Client: How does an antibody grip a site where arginines and acidic side chains sit among small hydrophobic residues and exposed backbone? My target is the sulfur carrier protein ThiS from Actinomycetota.

Target: MTALDTFVNGAPRRLETPLPVDALVADLVPAFAADRTARGIAVAVNDAVVPRSAWASTAVLPGDRVEIVGAVQGG

Starting Fv: VH: QITLKESGPTLVKPTQTLTLTCTVSGFSLTLYFVNWIRQPPGKALEWLGVIWSDGKALYNAAFMSRLTITKDNSKNQVVLTMNNMDPVDTATYYCARMIDEDDRFLIDYWGQGTLVTVSS VL: DIQMTQSPSSLSASVGDRVTITCKASQDIYIDLAWYQQKPGKAPKLLIYDATTRETGVPDRFSGSGYGTDFTFTISSLQPEDIATYFCQQYWDMPLTFGQGTKLEIK

Backbone model:
């Protein structure tokens, strides 16, 4: 079985099981971990934006490319 | 002075590929994000996508199968490519600058827009 | 996607009148709302951001209020040069979404 890496902001991340987008954002964006209403965060999976209302119900799968914007990107 | 200007106006035939170039001045594409937004006649503006300062492009899921945004930082150009144009894609197309200050995705400057007409 | 419902779609008023335009968001967007003015053939111009903050150089007659889902844009005393289309835009979430616009005409 060929292992498929997930990429988060271009860096490989091995997933054993699907991970909800909101859990991934909380892991990578301290402001969101502290406050789920933190402003200025956007997520795309395979280049398509995922709206915040769908973060908890959208799973990141092995082989996905995820972009999380809102840490220090605009700055 | 900050400006953005879209190429055109453009007439394309159905099924053809649209290419629009946004030329910017007064700011660096390595520091700011640029969006593409369109307005079909009589309808609300639709956000198409954004290209980040680092060159990553993110798309509205409704358009992503046909849409590519690229840039050339040294030429101050952002390019929209949209495949398989249809008459419903007739609209005024805008490029617009986005800032990410104080945790906001604010659009502060727009181009004047360019008309794209899709007809046989 | 967050839907922005703007009303009215068109409005006719006299010089000196108070003009009010509303935007309603389909979900809580906190204060992440901007108002733009667009005159025919011109680029849209940012007037108000963060629901209530005037952009630099914008006259005091333009104001915004609201938070959450209900937002209001006001021109306190309409001037002839205010003929334009006005629209709101949320930036709480991507995709960015816009009101359909209000075309303002002077009687």
């Amino acid at each position: 079985m060929t292992a498929l890496d997930t990429f988060v902001n271009g860096a490989p991340r091995r997933l054993e099981t699907p991970l909800p987008v909101d859990a991934l954002v909380a892991d990578l964006v301290p402001a969101f971990a502290a406050d789920r209403t933190a402003r200025g965060i956007a997520v795309a999976v395979n280049d398509a934006v995922v709206p915040r209302s769908a973060w908890a119900s959208t799973a990141v799968l092995p082989g996905d490319r995820v972009e999380i914007v809102g840490a220090v990107q605009g700055g | 002075q900050i400006t953005l200007k879209e190429s055109g106006p453009t007439l394309v035939k159905p099924t053809q590929t649209l290419t629009l170039t946004c030329t910017v001045s007064g700011f660096s594409l390595t520091l700011y994000f640029v969006n593409w937004i369109r307005q079909p006649p009589g309808k609300a503006l639709e956000w198409l996508g954004v290209i980040w300062s680092d060159g990553k492009a993110l798309y509205n899921a409704a358009f992503m199968s046909r849409l590519t945004i690229t840039k050339d930082n040294s030429k101050n150009q952002v390019v929209l490519t949209m495949n398989n144009m249809d008459p419903v894609d007739t609209a005024t197309y805008y490029c617009a600058r986005m800032i990410d200050e104080d945790d906001r995705f604010l659009i502060d400057y727009w181009g004047q827009g360019t008309l794209v007409t899709v007809s046989s | 996607d967050i839907q922005m419902t703007q009303s009215p779609s068109s409005l006719s008023a006299s010089v000196g009148d108070r003009v009010t335009i509303t935007c309603k968001a389909s979900q809580d967007i906190y204060i992440d709302l901007a108002w733009y003015q667009q005159k025919p053939g011109k680029a849209p111009k940012l007037l108000i951001y963060d629901a209530t903050t005037r952009e630099t150089g914008v006259p005091d007659r333009f104001s915004g209020s609201g938070y959450g889902t209900d937002f209001t844009f006001t021109i306190s005393s309409l001037q002839p040069e205010d003929i334009a289309t006005y629209f709101c835009q949320q930036y709480w979430d991507m995709p960015l979404t816009f009101g359909q616009g209000t075309k303002l005409e002077i009687k």

Consultant: It has to match charge, shape and hydrogen bonding together. Every structure and outcome here is a model's prediction, and none is a laboratory measurement. Numbering is sequential along each chain, and antibody residues are marked VH or VL.

Client: What about VH arginine 104 to glycine? The arginine lies against target Arg39, despite their like charges.

Consultant: Predicted affinity decreases, so the starting Fv remains our working design, the reference for each comparison. Glycine only grazes target Gly40, and VH Phe105 loses target Val69. Lost packing and a looser loop probably outweigh any relief from repulsion.

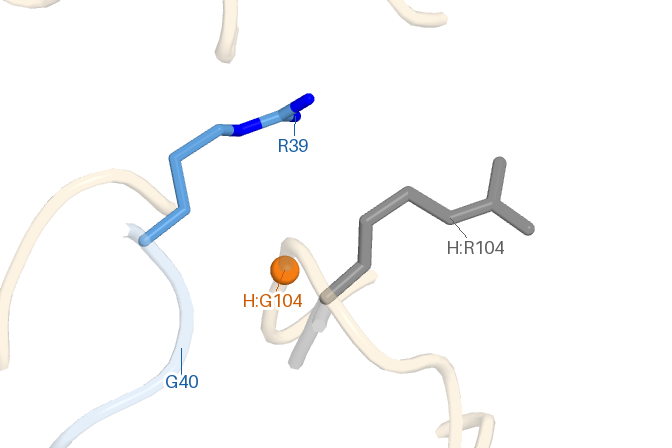
VH arginine 104 to glycine near target Arg39 and Gly40, with the old residue gray, the new orange and the target blue. Here and below, any dashes link polar atoms that lie close in one sampled model; the text goes by what most predictions agree on, which may be fewer bonds.

Client: And VH aspartate 103 to asparagine? It touches target Arg39 and shares a backbone hydrogen bond with target Gly40.

Consultant: The variant scores level with the working design and is not kept. Both contacts survive, although VH Phe105 loses target Val69. A bond between backbones presumably has little need of the charge.

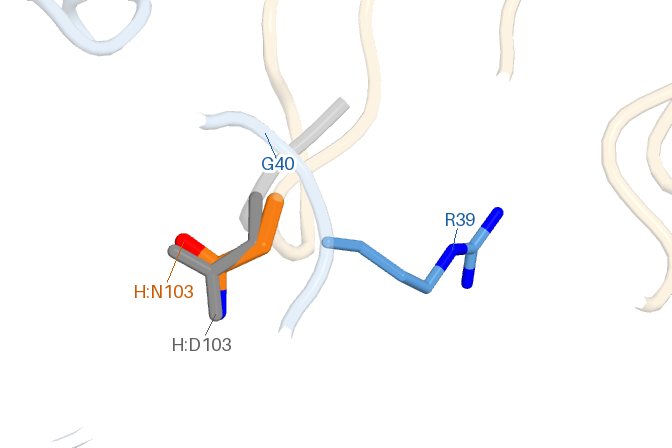
VH aspartate 103 to asparagine beside target Arg39 and Gly40.

Client: VL proline 95 to aspartate? The proline just brushes target Val49.

Consultant: By the model, this is much less likely to bind. Aspartate skims target Val49 and Pro51, while VL Trp92 loses target Arg39. Proline may shape CDR-L3, and a charge probably suits these nonpolar neighbors poorly.

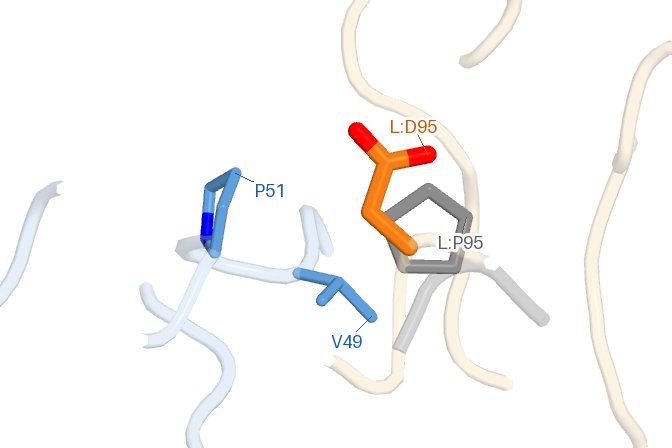
VL proline 95 to aspartate near target Val49 and Pro51.

Client: Suppose we pair VL aspartate 32 to asparagine with VL tryptophan 92 to leucine. The aspartate forms a salt bridge with target Arg39; the tryptophan covers target Thr37, Ala38, Arg39 and Arg52.

Consultant: The pair scores below the working design. Asparagine hydrogen-bonds to target Arg39, leucine reaches only the two arginines, and VL Tyr30 shifts from target Arg39 to Thr37. Lost charge, reduced coverage or both could be responsible.

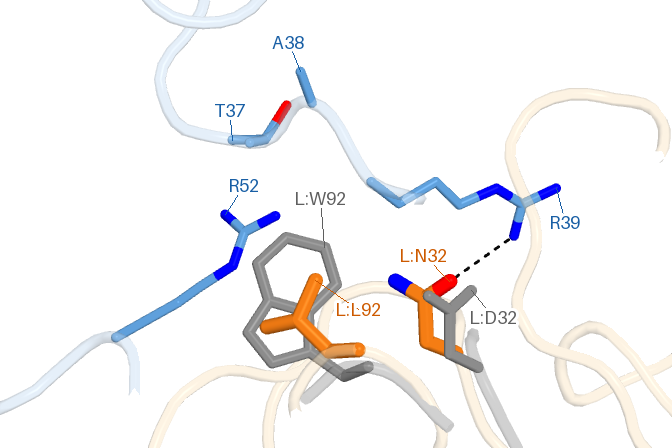
VL aspartate 32 to asparagine and tryptophan 92 to leucine, with target Thr37, Ala38, Arg39 and Arg52.

Client: What of VL tryptophan 92 to glutamine alone, facing those same four residues?

Consultant: That is expected to reduce affinity. Glutamine finds no lasting contact, and VL Phe105 parts from target Val69. A flexible polar side chain seems a poor replacement for the broad ring.

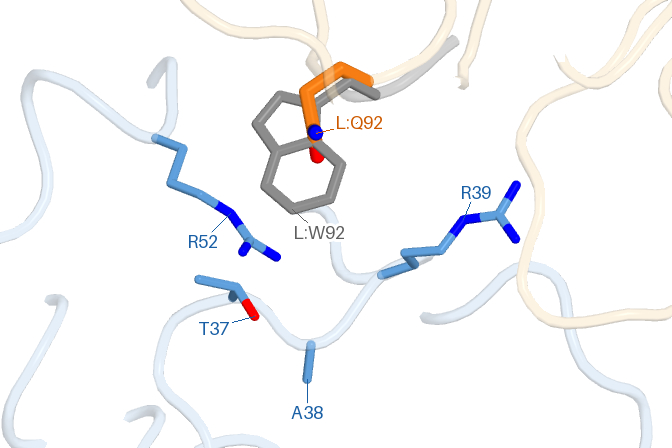
VL tryptophan 92 to glutamine, with target Thr37, Ala38, Arg39 and Arg52.

Client: VL aspartate 32 to glutamate, at the salt bridge to target Arg39?

Consultant: Predicted affinity falls. Glutamate keeps the bridge and adds packing against that arginine, so the contacts don't explain the loss. Perhaps the extra length fits awkwardly.

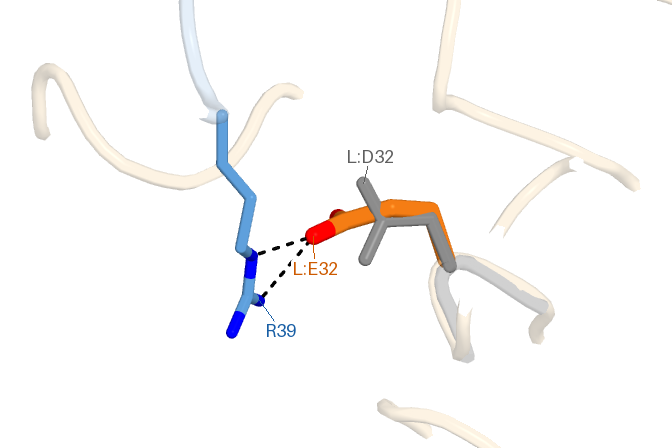
VL aspartate 32 to glutamate beside target Arg39.

Client: VH aspartate 54 to threonine? The aspartate has no stable partner on ThiS.

Consultant: The prediction is essentially unchanged, and aspartate stays. Threonine finds no partner either, suggesting that this position contributes little.

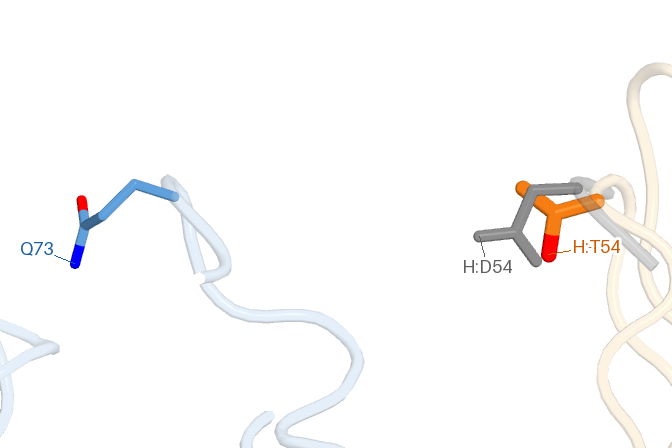
VH aspartate 54 to threonine, with target Gln73.

Client: How about VH aspartate 103 to alanine with VL aspartate 93 to tryptophan? The former meets target Arg39 and Gly40; the latter rests against target Pro51 and Arg52, hydrogen-bonding to that arginine's backbone.

Consultant: This variant scores far below the working design. The model cannot place it reliably, so there are no new contacts to interpret. A bulky ring might disrupt the backbone bond to target Arg52, but the two effects cannot be separated.

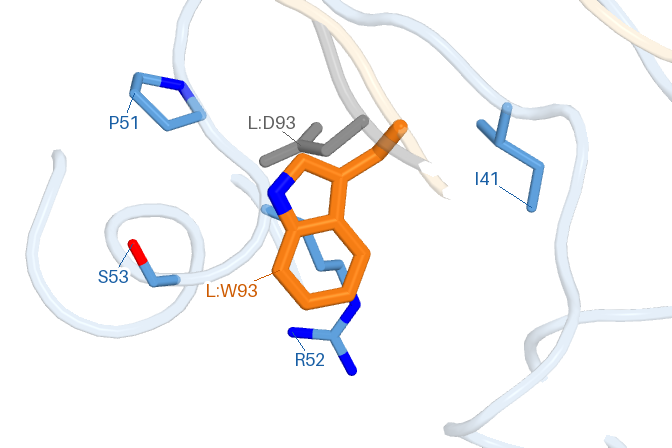
VL aspartate 93 to tryptophan, with target Ile41, Pro51, Arg52 and Ser53.

Client: VL tryptophan 92 to alanine, where the ring spans target Thr37 to Arg39 and Arg52?

Consultant: Binding becomes less likely, by the model. Alanine makes no persistent contact. Target Arg39 also loses its salt bridge with VL Asp50 and its contact with VH Asp103, and VH Phe105 leaves target Val69. The ring may help organize the surrounding interface.

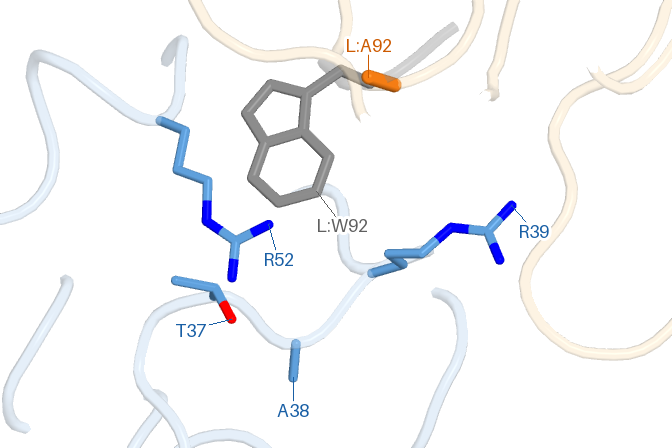
VL tryptophan 92 to alanine, with target Thr37, Ala38, Arg39 and Arg52.

Client: And VL aspartate 93 to valine by itself, against target Pro51 and Arg52?

Consultant: Predicted affinity decreases sharply, and no dependable binding arrangement emerges. Valine's side chain cannot accept a hydrogen bond from the target backbone, which suggests that this bond is an anchor.

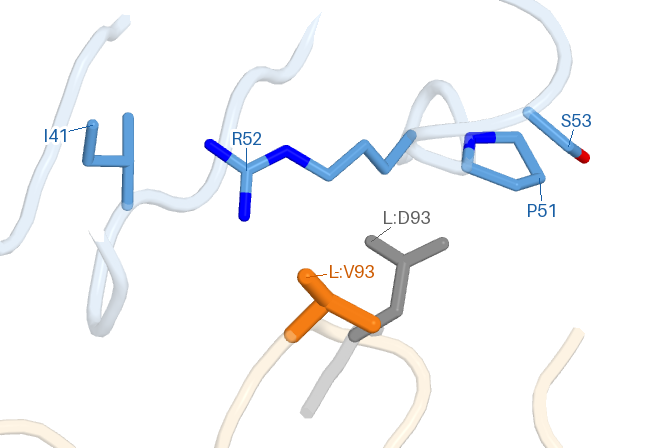
VL aspartate 93 to valine, with target Ile41, Pro51, Arg52 and Ser53.

Client: VH aspartate 100 to tyrosine? The aspartate scarcely reaches target Gln73.

Consultant: Predicted affinity increases, and this becomes the working design. Tyrosine lies against target Gly40 and Gly70 and hydrogen-bonds to the backbone of target Gly40 and Ala71. Glycines leave backbone accessible, which probably suits a flat ring tipped with a hydroxyl.

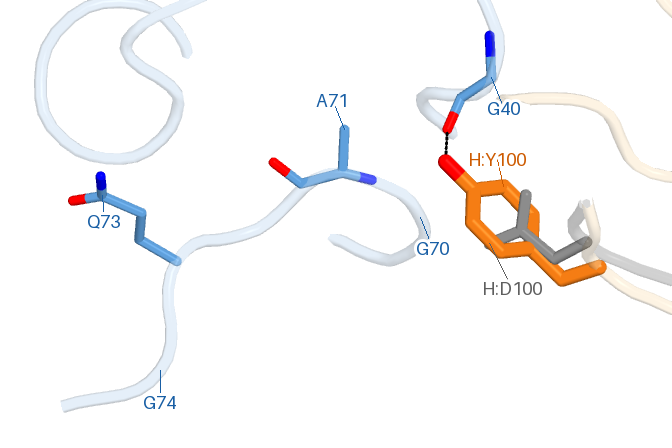
VH aspartate 100 to tyrosine, with target Gly40, Gly70, Ala71, Gln73 and Gly74.

Client: VH alanine 57 to lysine together with VL isoleucine 29 to valine? The alanine grazes target Asp47, and the isoleucine has no regular target contact.

Consultant: The pair scores above the working design, and both are carried forward. Lysine only brushes target Ala44 and Asp47; valine stays off the target. Elsewhere, VH Leu58 trades target Glu67 for Val49, VL Tyr30 gains target Thr37, and VL Ile31 gains target Arg39, while VH Tyr100 loses target Gly70 and Ala71. A positive charge near an acid or a subtle repositioning might help, but neither substitution can take sole credit.

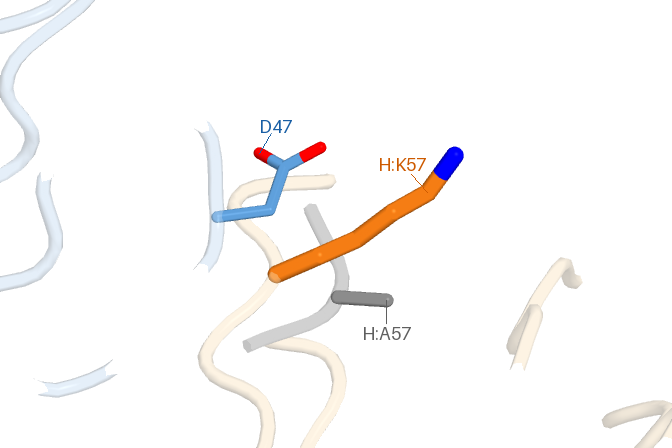
VH alanine 57 to lysine near target Asp47.

Client: VL tyrosine 91 to phenylalanine plus VL aspartate 93 to lysine? The tyrosine lightly touches target Arg39, and the aspartate holds the backbone of target Arg52.

Consultant: Together they are expected to reduce affinity greatly, and the model settles on no trustworthy placement. Lysine would forfeit the hydrogen bond and put a positive charge beside an arginine. That fits the other variants at VL position 93, though phenylalanine may contribute.

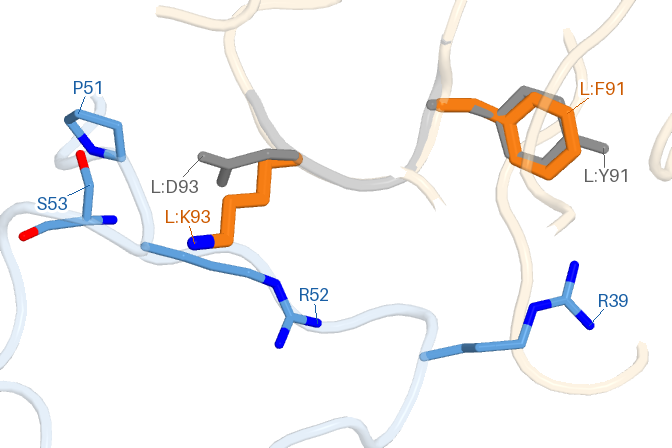
VL tyrosine 91 to phenylalanine and aspartate 93 to lysine, laid onto the earlier design's pose, with target Arg39, Pro51, Arg52 and Ser53.

Client: VH tryptophan 52 to leucine? The ring sits against target Val69.

Consultant: This is expected to enhance affinity, and it joins the working design. Leucine hardly reaches target Val69, but VH Leu58 now contacts it. Less bulk may let that neighbor settle onto the target strand.

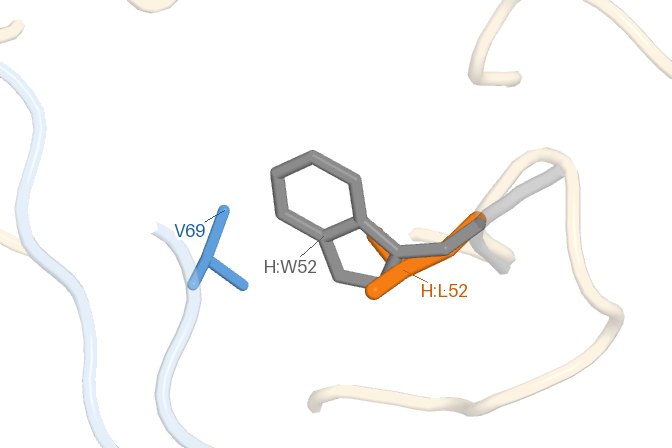
VH tryptophan 52 to leucine beside target Val69.

Client: VH aspartate 102 to asparagine with VL isoleucine 31 to glutamate? The aspartate skims target Arg39, and the isoleucine rests against it.

Consultant: Predicted affinity holds about steady, so neither is adopted. Asparagine still skims target Arg39, while glutamate keeps the packing and adds a salt bridge. VL Trp92 loses a backbone hydrogen bond to target Arg52. That loss may offset the gain, or an arginine already paired with two acids may need no third.

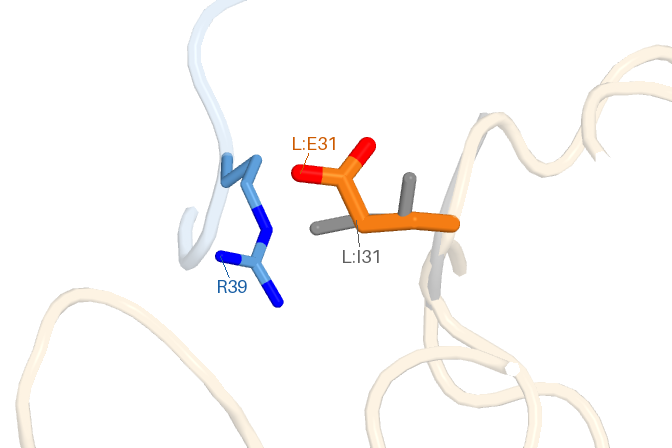
VL isoleucine 31 to glutamate beside target Arg39.

Client: Which design comes out best overall?

Consultant: The one carrying VH Leu52, Lys57 and Tyr100 with VL Val29. It scores far above the start, and its interface is predicted with confidence.

Its sequence: VH: QITLKESGPTLVKPTQTLTLTCTVSGFSLTLYFVNWIRQPPGKALEWLGVILSDGKKLYNAAFMSRLTITKDNSKNQVVLTMNNMDPVDTATYYCARMIYEDDRFLIDYWGQGTLVTVSS VL: DIQMTQSPSSLSASVGDRVTITCKASQDVYIDLAWYQQKPGKAPKLLIYDATTRETGVPDRFSGSGYGTDFTFTISSLQPEDIATYFCQQYWDMPLTFGQGTKLEIK

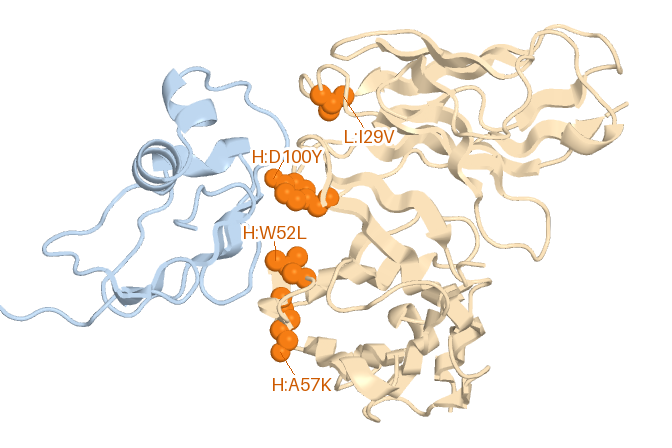
The whole final complex, with ThiS pale blue, the antibody pale orange and side chains that differ from the start as orange spheres.

Client: So what does this target want from a binder?

Consultant: The predictions favor a broad aromatic ring at VL 92, spanning target Arg39 and Arg52, and a short hydrogen-bond acceptor, aspartate, at VL 93. VL Asp32 and Asp50 pair with target Arg39. Around target Gly40, they favor VH Tyr100, alongside the backbone of VH Asp103 and the ring of VH Phe105.

Hydrophobic VH Trp47, VH Leu58 and VL Met94 cover target Val49, VH Tyr59 bonds to the backbone there, and VH Lys56 pairs with target Glu67. At VH 52, leucine is preferred to tryptophan.

They argue against replacing VL Asp93 with hydrophobic or positive residues, shrinking VL Trp92, lengthening VL Asp32, putting an acid at VL 95 or trimming VH Arg104 to glycine. Modelled affinity here appears to depend more on fit and backbone hydrogen bonds than on further charge matching around target Arg39.